# A helical minibinder against glutathione transferase

Our starting design is a 68-residue minibinder, modelled as two helices lying against a glutathione transferase from Aspidochirotida.

The target sequence: MRPMHSKEQDLVLGFKCQEQAQIDVIYETLIELLTPLYPIYAEKDEEKKNEMLKKFKDENVEETLKNIETLWESNNKCGDYLVGDKISLADIFFFTYVNDILTRFLPDFNLDGHPKLKALVERVAAKPPIEKWLKERPVTER

The starting binder: DDDDDDEEEKKKRKKKFLKSMLEEIKEQLKQYLKEMAKYGNVDKKEFKKLLDEFMENFDQEVEILLDF

The predicted pose of the binder on its target:
């Protein structure tokens, strides 16, 4: 009684070896952004912390976003999703990092300077299960 | 060797921060993936296996970041 076919494979976890490697590079690129966040998190002088955050936004985040766009072009010529032709862990991880993590440190963060990435984030957010979860999840600040 | 002790304490604080951030990312990502799986007609056993493998790779990445 298993469905043989679903044309909408909303999440693809079992990729070819090449696409799995491309997914790994995307999440490694984003994870490396955590390292420069630690000195900012540990800084107690609010004025210095704000200066470090501005530099982090202008340098580390910008370079990372450009690297993601370069990888995207190399992976599939900037198709609808970061790897292959369907939504994958790479897209959901990027969405998680931008939507849930970066905004904690950079409350004015936006993707206006990166319209393709902005459109990608909007495409992920518009997936019915994601859209529903964003509406229904607990609003907890921790 | 006060510098050595301070270096080890800094490494512990950095490790605690990185683990906390990665755990938060892991939890949020897991919730999105669970919701996607509900609506994607995914085999629950295969989904759990793949999710566990992905989360294991996440844990390995924490150790890489700490060791560079």
């Amino acid at each position: 009684m298993r469905p043989m076919h679903s044309k909408e494979q909303d999440l693809v976890l079992g990729f070819k070896c090449q696409e799995q490697a491309q997914i790994d590079v995307i999440y490694e690129t984003l994870i490396e952004l955590l390292t420069p966040l630690y000195p900012i998190y540990a800084e107690k002088d609010e004025e210095k912390k704000n200066e470090m955050l501005k530099k982090f936004k202008d340098e580390n985040v910008e370079e990372t976003l450009k690297n993601i766009e370069t990888l995207w072009e190399s992976n599939n010529k900037c198709g609808d999703y970061l790897v292959g032709d369907k939504i994958s862990l790479a897209d959901i991880f990027f969405f998680t990092y931008v939507n849930d993590i970066l905004t904690r440190f950079l409350p004015d963060f936006n993707l206006d300077g990166h319209p393709k990435l902005k459109a990608l984030v909007e495409r992920v957010a518009a997936k019915p299960p994601i859209e529903k979860w964003l509406k229904e999840r607990p609003v907890t600040e921790r | 060797d006060d510098d050595d002790d301070d270096e080890e304490e800094k490494k512990k604080r950095k490790k605690k921060f990185l683990k906390s951030m990665l755990e938060e990312i892991k939890e949020q990502l897991k919730q999105y993936l669970k919701e996607m799986a509900k609506y994607g007609n995914v085999d629950k056993k295969e989904f759990k296996k793949l999710l566990d493998e992905f989360m294991e790779n996440f844990d390995q990445e924490v150790e890489i970041l700490l060791d560079f």

The binder's first helix makes most of the contacts, running from target Y38, past L34 and F93, to P129 and W133. Its second helix rests near target Y27 and I31. Every structure and outcome here comes from computation, and nothing has been measured. At each step, a script mutates the best design so far, which we call the template.

## Along the first helix

We begin with R13K, F17Q and M21R, and the design ranks worse. Binder F17 had packed against target L37, Y38, Y41 and F105, and M21 against L34 and I101. Now the binder sits differently: K13 and Q17 have no steady partner, and R21 forms a salt bridge with target D24. Polar side chains probably suit that hydrophobic patch poorly.

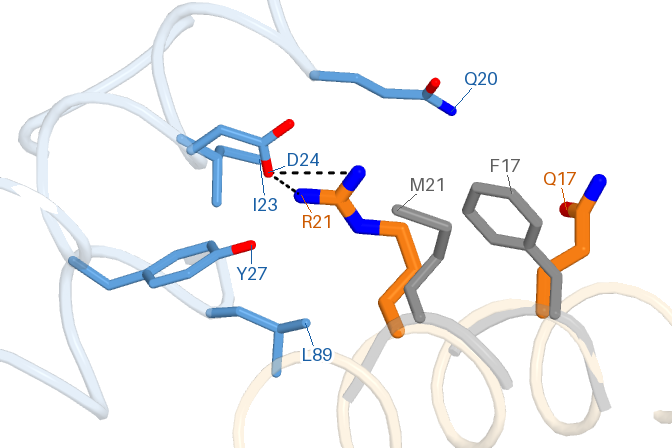
M21R and F17Q near target D24 and Y27, with the old binder laid onto the new pose, old side chains in gray, new ones in orange and target residues in blue. Here and below, any dashes link polar atoms that lie close in one sampled model; the text counts only contacts that most of the models share.

Next come L29F, Y39H and F58Y, together computed to be favorable. Binder F29 keeps the leucine's contacts with target I92 and F93 and adds L89 and T96, so the ring plausibly fills this site better. H39 still meets target P129, and position 58 still lacks a steady contact. We cannot divide the credit, and all three enter the template.

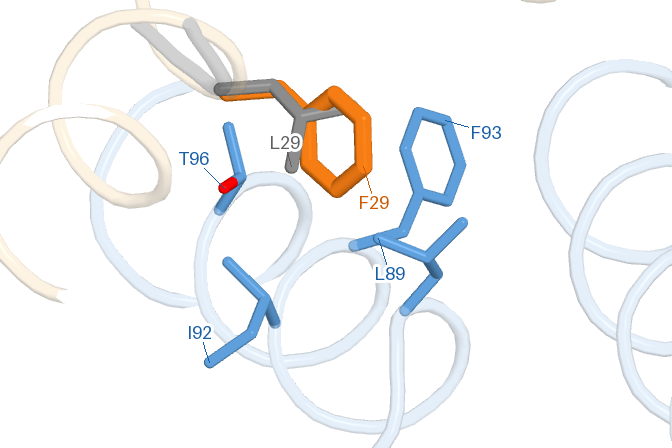
L29F with target L89, I92, F93 and T96.

With K10L, M21L and Y32W, the design is predicted to bind more weakly. Binder L10 settles against target Y38, and L21 keeps the methionine's partners. W32 retains much of the tyrosine's packing and its hydrogen bond to target D100, but loses those to N99 and R137. The missing hydroxyl may be the cost.

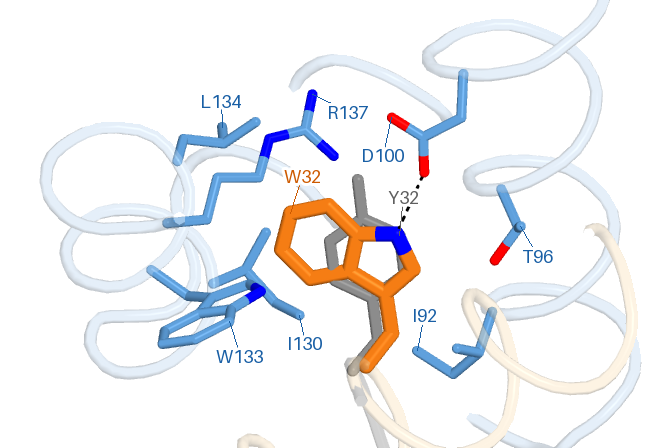
Y32W among target T96, D100, W133 and R137.

Pairing Y32W with E46M ranks far worse, and no reliable pose emerges. Binder E46 had only grazed target L13, so suspicion falls on losing Y32's packing and hydrogen bonds. Yet tryptophan held a pose in the previous step, and the contacts do not explain the difference.

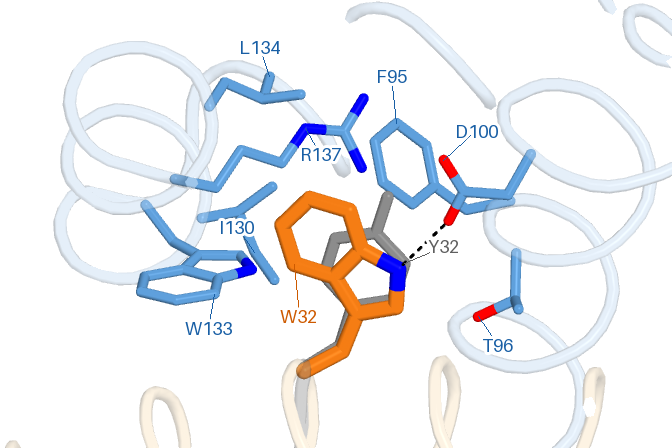
Y32W at the site of target F95, D100, W133 and R137.

K14R with Q28N is expected to give a stronger binder. Binder R14 lies on target Y38, as the lysine did. Q28 only brushed its neighbors in the template, while the shorter N28 hydrogen-bonds to target D100, perhaps because its amide is better placed. Both mutations are carried forward.

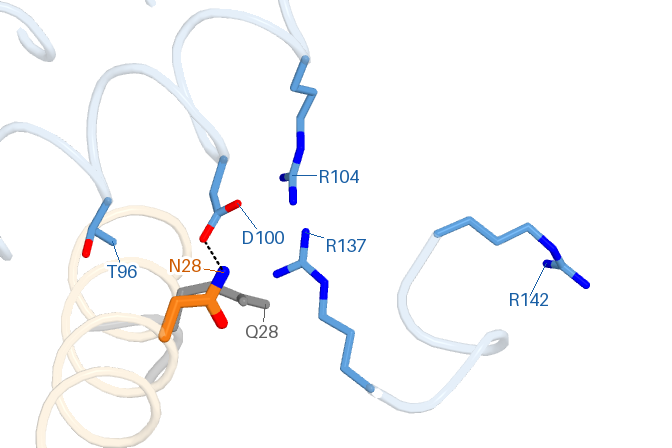
Q28N near target T96, D100, R104 and R137.

## Across both helices

The combination Y32L, N41G and E61A is computed to be strongly unfavorable, leaving the pose uncertain. Binder N41 had no steady contact, and E61 lay against target Y27 and E28. Leucine cannot make Y32's hydrogen bonds to target D100 and R137, a likely cause, though not an isolated one.

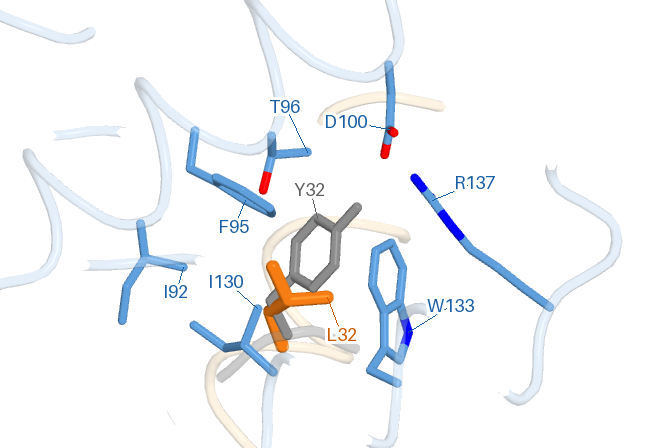
Y32L at the site of target I92, D100, W133 and R137.

E24Q, M36A and E61I also rank far worse, with no dependable pose. Glutamine removes the charge behind binder E24's salt bridge to target R104. Alanine shortens a side chain that reached target I87, K127, P129 and I130. Either loss might outweigh any relief from removing binder E61's charge beside target E28.

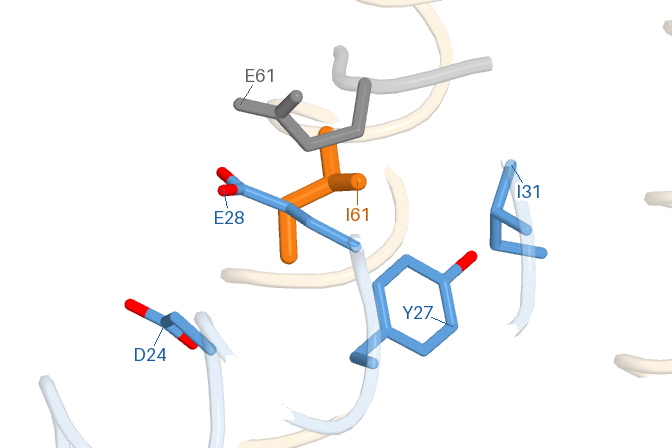
E61I near target D24, Y27, E28 and I31.

After R14K, I25A and L65P, predicted binding is much weaker. Binder K14 still meets target Y38. But where I25 touched target L34, F93, Y97 and I101, alanine reaches only I101. P65 loses the leucine's hold on target I31 and E32, and proline may also distort the helix.

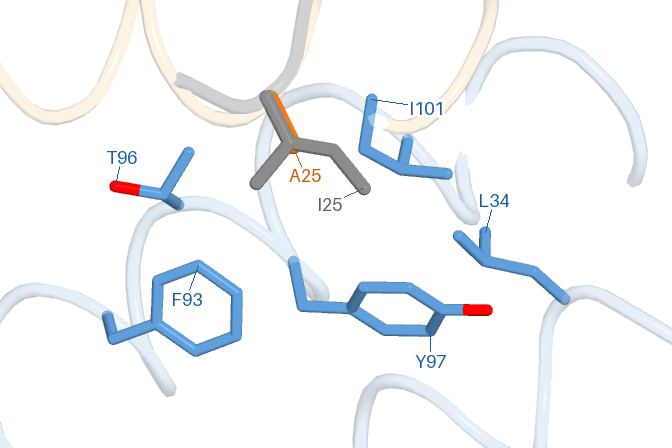
I25A with target L34, F93, Y97 and I101.

The step with K10T, R14Q and L22Q ranks worse. Binder position 10 still skims target Y38, and Q14 still packs there. The clearest change is that Q22 gives up the leucine's contacts with target I31 and L34, as we might expect of an amide facing hydrocarbon.

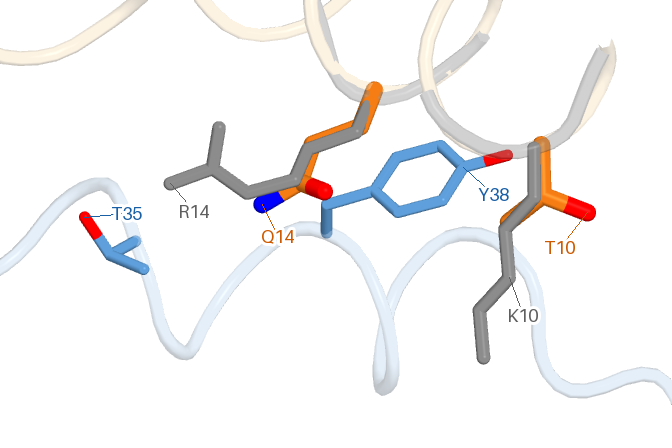
R14Q and K10T near target T35 and Y38.

## Around the target's I92 and F93

Y32R, H39T and E61G make for what is expected to be a much weaker binder. The pose changes, and binder R32 pairs with target E28 and E32, away from the tyrosine's pocket. T39 loses target P129, and G61 barely reaches I92 and W133. New salt bridges apparently do not make up for the old packing.

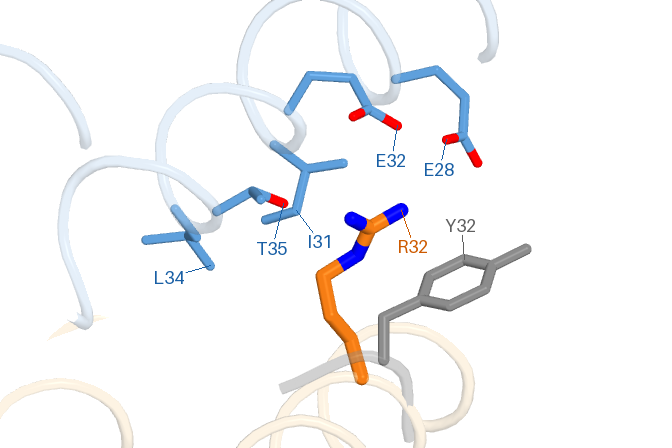
Y32R near target E28, I31 and E32, with the old binder laid onto the new pose.

Taking F29Q, Y32L and L33Y together is computed to be highly unfavorable, and the binder cannot be placed with confidence. All three original side chains packed against target I92. Removing two rings and enlarging their neighbor probably spoils that shared fit.

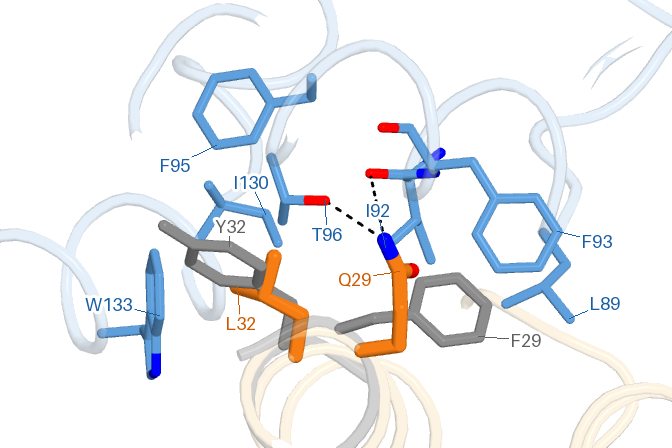
Y32L and F29Q near target L89, I92, F93 and W133.

M21R with Y58F ranks far worse. Binder R21 leaves target L34, I101 and F105 for Q20 and, once again, D24. As the pose shifts, binder R13 and R14 lose target Y38, and position 58 trades Y27 and I31 for I92 and T96. Both designs with R21 move, which points toward the arginine.

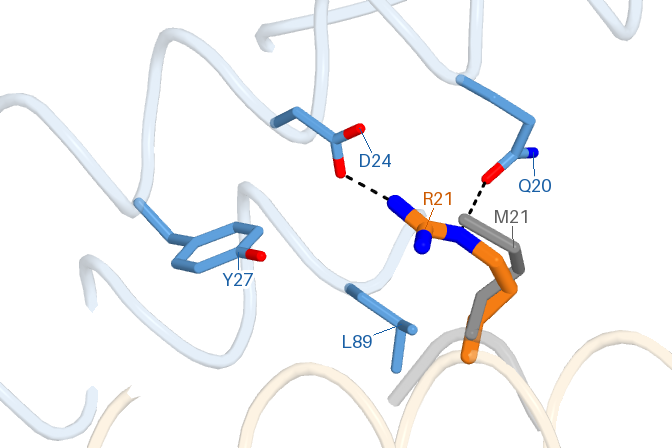
M21R near target Q20, D24 and Y27, with the old binder laid onto the new pose.

## The face around the target's Y27

With E53N, F54S and Y58I, the design is predicted to bind more tightly. Binder N53 just grazes target Q20, S54 gives up most of the packing on Y27 and L89, and I58 keeps Y27 and F93. Meanwhile, binder F29 gains target Y27 and L50 gains L89. Smaller side chains may let the helices settle, though the contacts do not establish that. This becomes the template.

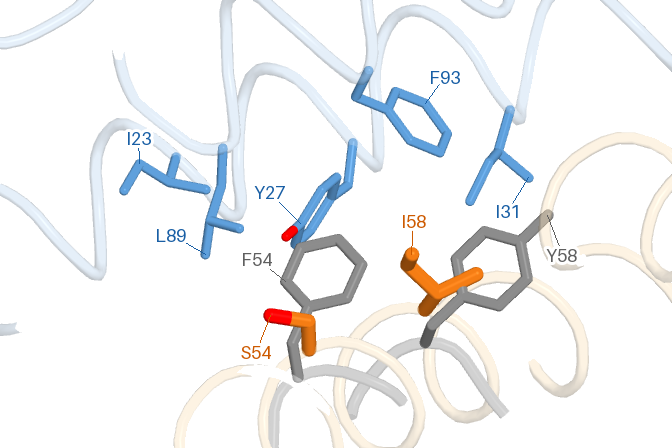
Y58I and F54S with target Y27, I31, L89 and F93.

F29M and L50M are computed to be unfavorable. Binder M50 keeps the leucine's contacts with target L13 and L89. M29 holds target I92 and F93 but loses Y27, L89 and T96, again suggesting that the ring fills this space better.

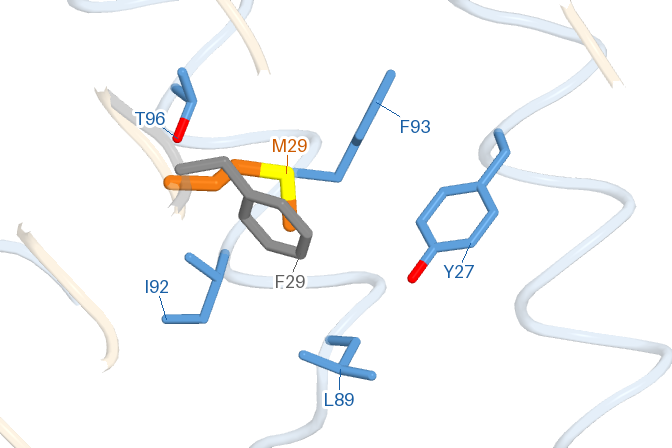
F29M with target Y27, L89, I92, F93 and T96.

N57V with F68Q ranks about the same, so the template stays. Binder V57 swaps a hydrogen bond to target D24 for packing, while S54 gains a hydrogen bond to target Y27, and these may offset each other. Q68, previously without a steady contact, only brushes target T35.

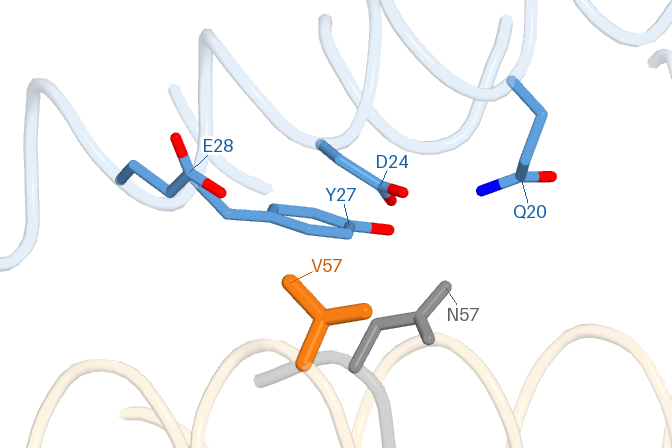
N57V near target Q20, D24, Y27 and E28.

E35D with E61Q leaves predicted binding essentially unchanged, and neither is kept. Binder D35 retains target P129 but loses W133. Q61 still packs on target E28 and I31, without the like-charge clash. A gain may cancel a loss, or both may matter little.

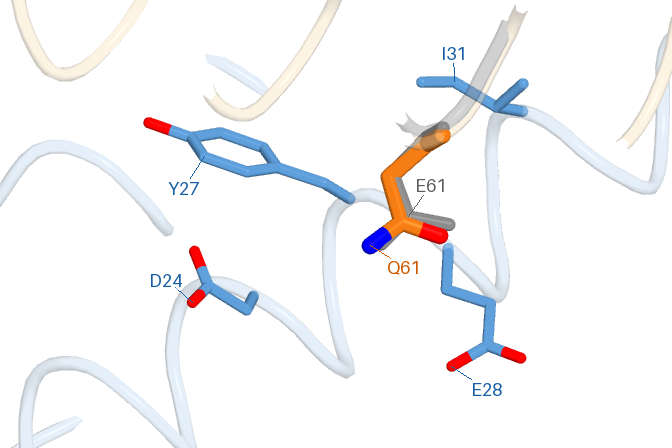
E61Q near target Y27, E28 and I31.

## The whole interface

The best design carries K14R, Q28N, L29F, Y39H, E53N, F54S and F58I. It ranks far better than the start, and its interface is modelled with confidence.

Its sequence: DDDDDDEEEKKKRRKKFLKSMLEEIKENFKQYLKEMAKHGNVDKKEFKKLLDNSMENIDQEVEILLDF

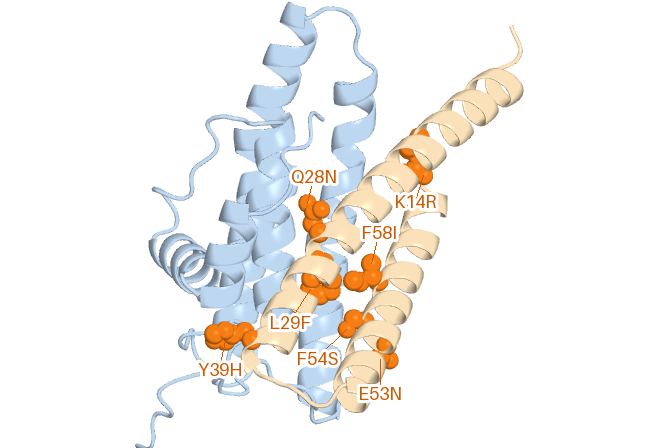
The final complex, with the target in pale blue, the binder in pale orange and side chains that differ from the start as orange spheres.

So what does this target want? Since mutations always came in groups, each preference is an inference. The predictions favor a hydrophobic stripe on the binder's first helix: F17 and M21 toward target Y38, L34 and F105, a leucine at 22, I25 and F29 around target F93, and M36 against target P129 and I130. They favor tyrosine at binder 32, which combines packing with hydrogen bonds to target D100 and R137. Every design replacing it ranks worse.

Alongside that stripe, the favored design places N28 at target D100, E24 at target R104 and R14 on target Y38. On the binder's second helix, it uses the smaller S54 and I58 and keeps L65 against target I31, while positions 57 and 61 appear to allow some variation. The predictions argue against charged or polar residues in the stripe, trimming its side chains to alanine, and proline in the second helix.